The binder covers a patch of strands and adjoining loops on a peptidase inhibitor from Streptomyces. It is a 68-residue helical minibinder, and it meets this surface with its second and third helices.

Target: MRFRIATASVLTACAMAGGGLAVSAQAASADTHTVSSAARPSCPYPYVCFYNGDTMTGKFKDTGYWQTLGASRDAKGAVNTRHDDVAYVRFSNHPTICMKPGEGWAFNGAYPTQVYISSSSTC

Starting binder: SMEELLKFAEEKFEEVTKKVPNSQNRIILWNALFFLQEAFEEGDEKEFDFWFKKLMEQMDKVLKELEQ

The two are predicted to dock like this:
Amino acid sequence: MRFRIATASVLTACAMAGGGLAVSAQAASADTHTVSSAARPSCPYPYVCFYNGDTMTGKFKDTGYWQTLGASRDAKGAVNTRHDDVAYVRFSNHPTICMKPGEGWAFNGAYPTQVYISSSSTC
Amino acid sequence: SMEELLKFAEEKFEEVTKKVPNSQNRIILWNALFFLQEAFEEGDEKEFDFWFKKLMEQMDKVLKELEQ
Repeated sequence: MRFRIATASVLTACAMAGGGLAVSAQAASADTHTVSSAARPSCPYPYVCFYNGDTMTGKFKDTGYWQTLGASRDAKGAVNTRHDDVAYVRFSNHPTICMKPGEGWAFNGAYPTQVYISSSSTC
Repeated sequence: SMEELLKFAEEKFEEVTKKVPNSQNRIILWNALFFLQEAFEEGDEKEFDFWFKKLMEQMDKVLKELEQ
């Protein structure tokens, strides 16, 4: 048995708290988790995903321009799932970082504001 | 073999995550393991090598931080 399936189903409680639709999301397998990305912390390829603890606060895949964070301004870390692209993260209180392909970063008190996904694999 | 490397990575992941108090670091490690397992299931050797390297690197970083 794969641990990821069992882990993914543990967090469906959020969907049930969403108000009695008997929504298939409550009866849903982990794969129908579109209503609660928080129940599956895995970052889908080819995204850069931002997290606050176990909660994904946003995900970004567009390249070539600075994208302003909304909910992800609360993020405490990020992962870059791309293989050939670096991602730059701007902060309000720290210098910009460069996340290499496949890297994850814990922000340690820095507040992210924007992300730029480059077509270059090097910083 | 890929199966032997996967088992090694899974065992080391369990060992390392028991020591890691920061949930952000656990999510980072889990993400790398997730893709490693996906690559194994698909038989994608290039993808497997990529995520195996990343998982090992991230676990080493986290362990070094704990030593301080």

At the outset, binder helix 2 lies against target residues that include P41, C43, Y51, V79 and W105, while helix 3 reaches target H83, P101 and G102. All structures and binding effects here come from computation, with no experiment behind them. Each mutant is a change to the binder, built on and compared with the incumbent, the best design so far.

## Mutant 1: Q24H

Q24H scores below the incumbent. In helix 2, binder Q24 rests against target K76; with histidine there, the complex has no reliable pose. A stiff ring may fit less easily than the flexible amide.

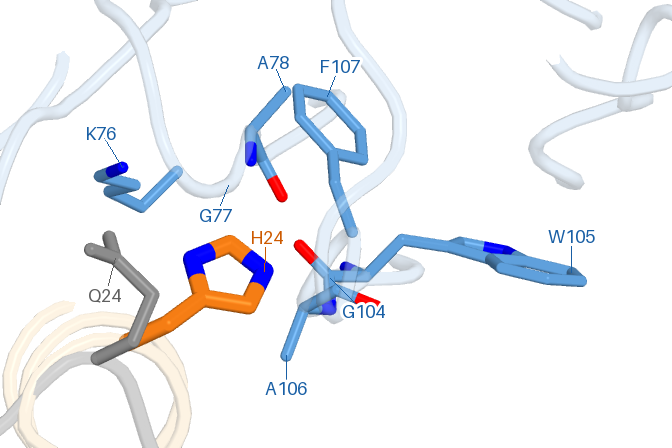
Q24H near target K76, G77 and A106, with the old side chain gray, the new one orange and target residues blue. Each close-up shows one of several predicted models, with close polar atoms joined by dashes; the description keeps to bonds found in a majority of the models.

## Mutant 2: E47D + F50Y

The pair E47D + F50Y scores far below the incumbent. In helix 3, binder E47 hydrogen-bonds to target H83, and F50 lies against target H83, P101 and G102. The mutant cannot be placed with confidence. Aspartate shortens the acid's reach and tyrosine adds a hydroxyl to a packed ring, so either could be responsible.

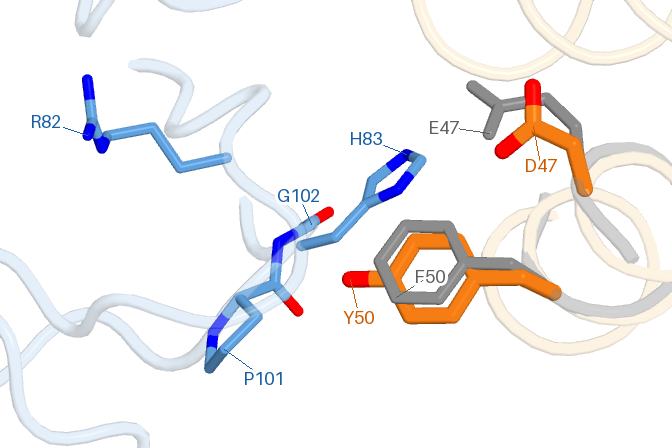
E47D + F50Y beside target H83, P101 and G102.

## Mutant 3: Q58K

With Q58K, the design scores below the incumbent. Binder Q58, in helix 3, only grazes target E103 and G104. Lysine might seem a natural partner for that glutamate, yet no dependable pose emerges. Such faint contacts do not explain the loss.

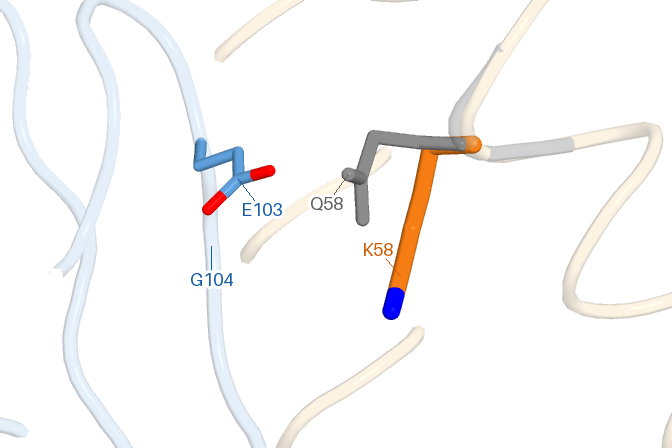
Q58K near target E103 and G104.

## Mutant 4: I27F

I27F scores about level with the incumbent. Binder I27, in helix 2, sits against target Y51 and D54, whereas phenylalanine meets target G77, G104, W105 and A106 in a different pose. The larger side chain trades one patch for another without a clear gain, and isoleucine stays.

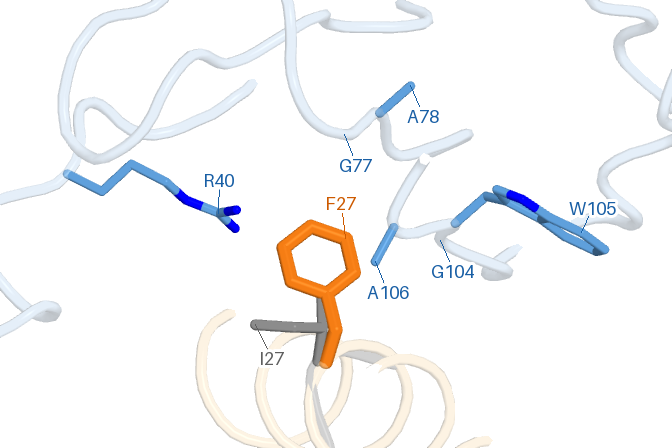
I27F with target G77, G104, W105 and A106.

## Mutant 5: E14L + F50P

Together, E14L + F50P score far below the incumbent, and the pose becomes uncertain. Binder E14, in helix 1, has no lasting target contact. Proline at 50 removes the ring that meets target H83, P101 and G102, and tends to disrupt helices. It is the likelier cause, though the pair does not isolate it.

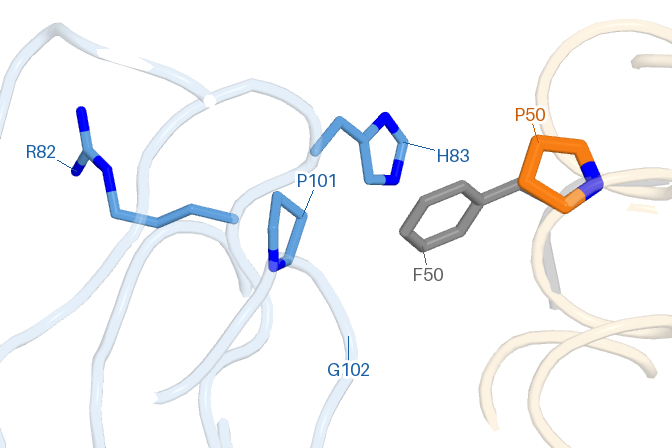
F50P beside target H83, P101 and G102.

## Mutant 6: E38F

E38F scores below the incumbent. Binder E38, in helix 2, holds no steady contact with the target, and the phenylalanine mutant has no trustworthy pose. The contacts offer no explanation, although an exposed hydrophobic ring is generally costly.

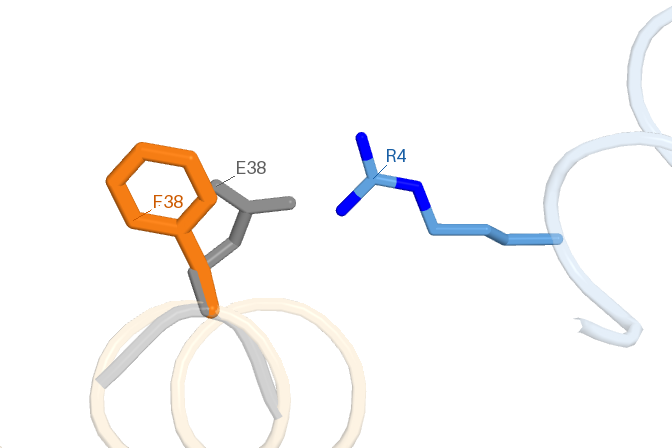
E38F near target R4.

## Mutant 7: F50Q

On its own, F50Q scores far below the incumbent. Glutamine suits helices, but it lacks the flat, nonpolar face that binder F50 presents to target H83, P101 and G102. No convincing pose remains, which suggests that the ring's packing helps anchor helix 3.

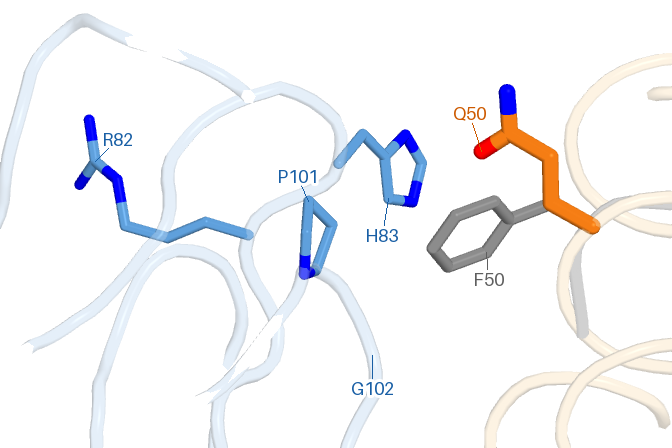
F50Q beside target H83, P101 and G102.

## Mutant 8: F35Q + E38D

F35Q + E38D scores above the incumbent and takes its place. In helix 2, binder F35 packs against target C43, Y45 and T81; glutamine instead hydrogen-bonds to the C43 backbone. Where E38 had no steady partner, D38 lies against target R2, forming a salt bridge and a backbone hydrogen bond. Both new polar contacts are plausible contributors, and both mutations carry forward.

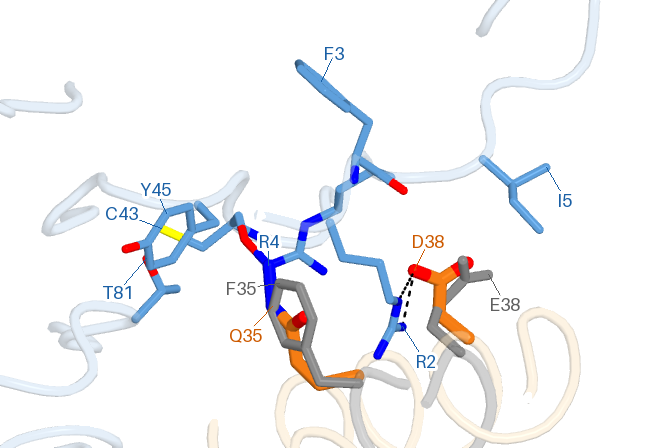
F35Q + E38D with target R2, C43, Y45 and T81.

## Mutant 9: D38Y

D38Y scores below the new incumbent. Binder D38's contacts with target R2 disappear, and tyrosine finds no stable replacement. The cost could come from losing the charge, adding a bulky ring, or both.

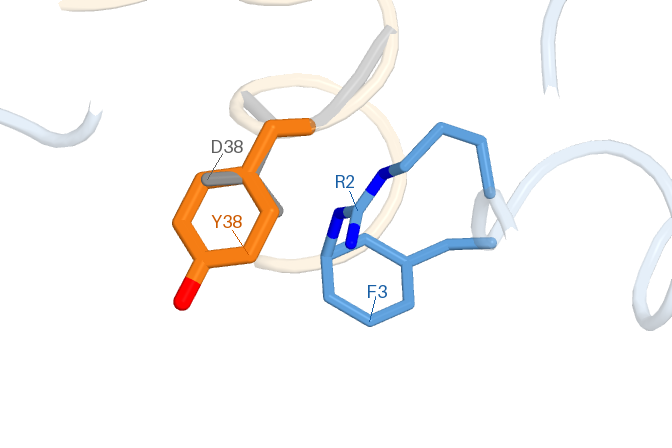
D38Y near target R2 and F3.

## Mutant 10: N31Y

The N31Y mutant scores below the incumbent. Binder N31, in helix 2, hydrogen-bonds to the backbone of target C43. Tyrosine also bonds there and adds packing against target P41, C43, V79 and T81. As the pose shifts, binder Q24 reaches target G77 and binder W30 reaches target P41. Added contact need not mean a better fit: the ring may be too large to seat comfortably.

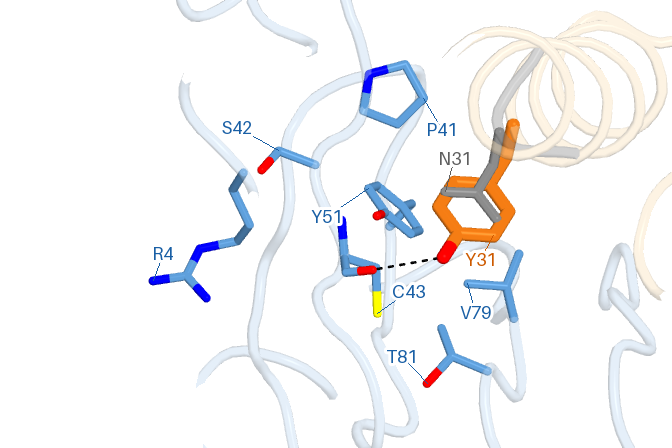
N31Y among target P41, C43, V79 and T81.

## Mutant 11: D38V + A39G

D38V + A39G scores roughly the same as the incumbent and is not kept. Binder D38 loses its salt bridge to target R2, and glycine gives up A39's light touch on the same arginine. Elsewhere, binder W30 gains packing on target P41, which may compensate. The salt bridge appears dispensable here, so bulk may be part of tyrosine's problem at 38.

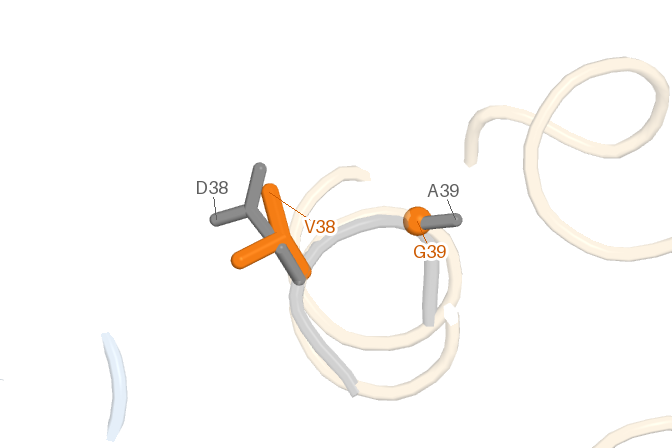
D38V + A39G, with no target residue close enough to draw.

## Mutant 12: I28L

Swapping isomers with I28L scores below the incumbent. Binder I28, in helix 2, nestles against target G104, W105 and A106, while leucine yields no well-defined pose. The two are similar in size and hydrophobicity, so this strand probably prefers isoleucine's branching close to the backbone.

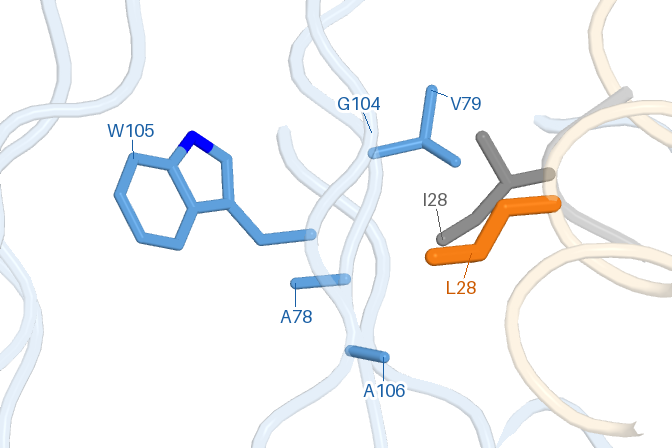
I28L against target G104, W105 and A106.

## Mutant 13: K61G

K61G scores far below the incumbent, leaving the binder without a settled pose. Binder K61 merely brushes target G104 and W105, which hardly accounts for so large a drop. Glycine may destabilize helix 3, and it also removes a positive charge.

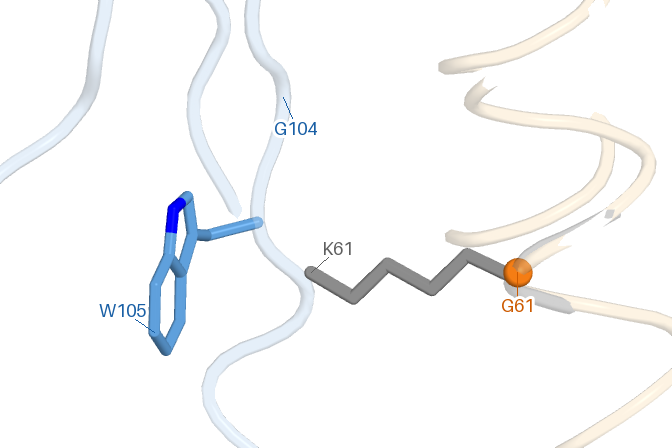
K61G near target G104 and W105.

## Mutant 14: N31V

N31V scores far above the incumbent and replaces it. Binder position 31 gives up its hydrogen bond to the target C43 backbone and packs against target P41, Y51 and V79. The pose shifts: binder Q24 gains target G77, I28 gains target A78, and I27 exchanges target Y51 for G53. A compact nonpolar side chain seems to suit this hydrophobic patch better than either asparagine or the bulky tyrosine.

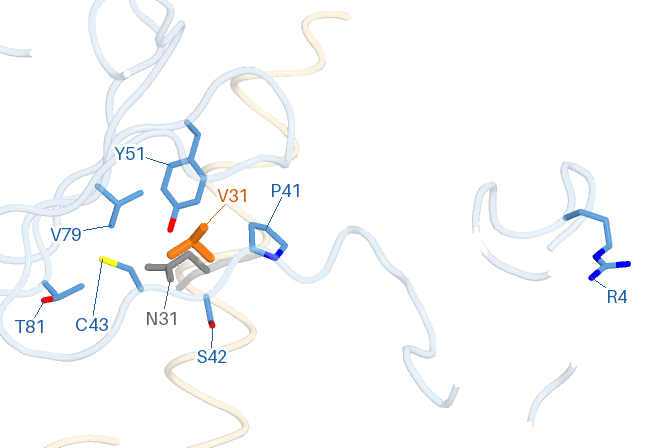
N31V among target P41, C43, Y51 and V79.

## Mutant 15: E47K

Reversing a charge with E47K scores far below the incumbent. Binder E47 hydrogen-bonds to target H83, which lysine scarcely reaches. The pose moves, returning binder I27 to target Y51 while Q24 and I28 lose target G77 and A78. The histidine probably needs a hydrogen-bond acceptor here, a role lysine cannot fill.

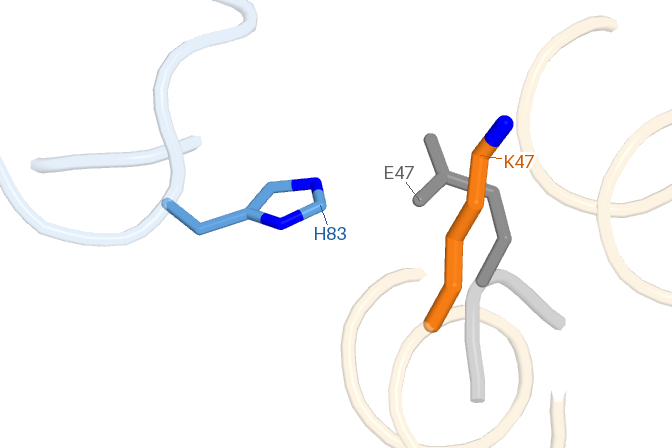
E47K beside target H83.

## Mutant 16: K54R

K54R scores above the incumbent and is carried forward. In helix 3, arginine does what lysine did, hydrogen-bonding to the backbone of target P101 and resting on G102. Elsewhere, binder D38 gains a salt bridge with target R40, and binder W30 leaves target P41. Arginine's broad guanidinium group may engage the backbone better, but the unchanged local contacts leave the cause open.

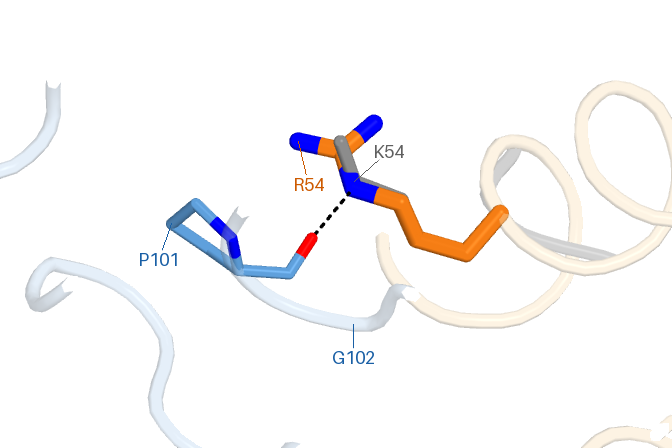
K54R against target P101 and G102.

## Mutant 17: V31I

V31I scores above the incumbent and succeeds it. Binder I31 meets the same target residues as valine: P41, Y51 and V79. Isoleucine keeps the branched shape and adds one carbon, which probably fills the space more snugly without tyrosine's bulk.

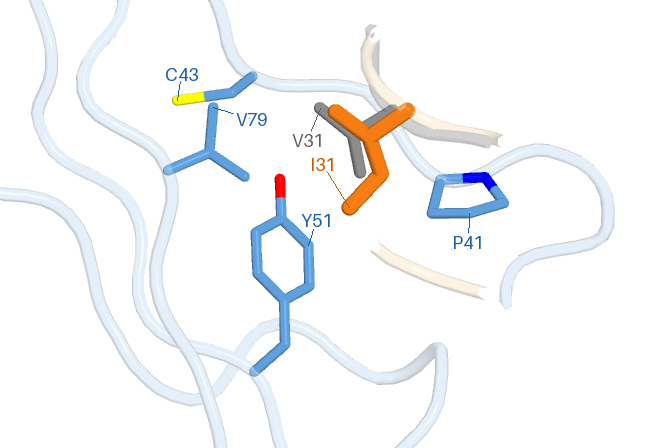
V31I among target P41, Y51 and V79.

## Mutant 18: D38Y

In this changed background, D38Y scores below the incumbent. Binder D38 now pairs with target R40; tyrosine loses that salt bridge and only skims target S36 in a shifted pose. Again, an aromatic ring at 38 finds little to pack against.

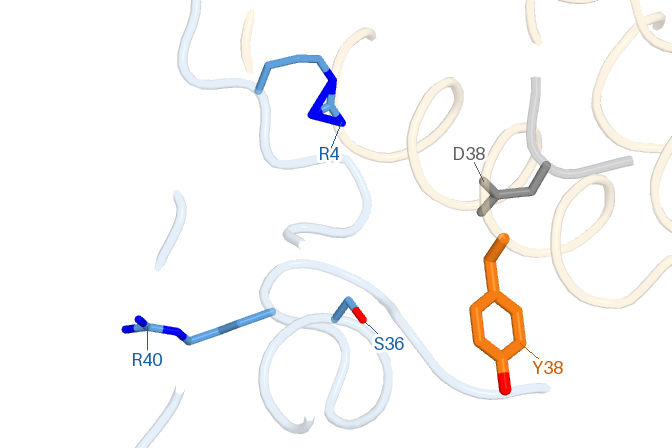
D38Y near target S36 and R40.

## What the target wants

The best design is mutant 17. It carries N31I + F35Q + E38D + K54R, scores far above the starting binder and has a confidently predicted interface.

Final binder: SMEELLKFAEEKFEEVTKKVPNSQNRIILWIALFQLQDAFEEGDEKEFDFWFKRLMEQMDKVLKELEQ

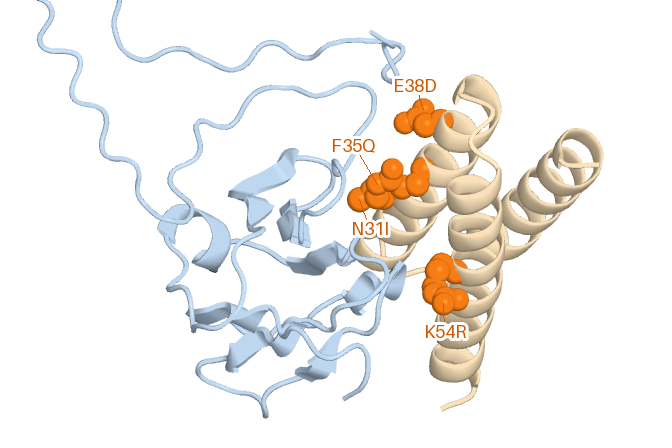
The final complex, with the target pale blue, the binder pale orange and side chains that differ from the start as orange spheres.

On binder helix 2, the predictions favor branched hydrophobic side chains at the center: I31 against target P41, Y51 and V79, and I28 against target V79 and G104 to A106. Polar residues flank them, with Q24 and Q35 bonding to the backbones of target G53 and C43, and D38 pairing with target R40. Q35 and D38 improve the design as a pair, so their separate worth is unresolved.

On binder helix 3, they favor an acceptor, E47, for target H83; a nonpolar ring, F50, over target H83, P101 and G102; and R54 at the target P101 backbone. Q58 and K61 are worth keeping too: in the final model both bond to the backbone of target G104, and K61 pairs with target E103.

The predictions disfavor aromatic rings at binder positions 31 and 38, histidine at 24, leucine at 28, lysine at 47 or 58, glutamine at 50 and glycine at 61. Overall, they point to snug aliphatic packing in the middle of this surface, with polar partners for the backbone and charged groups around it.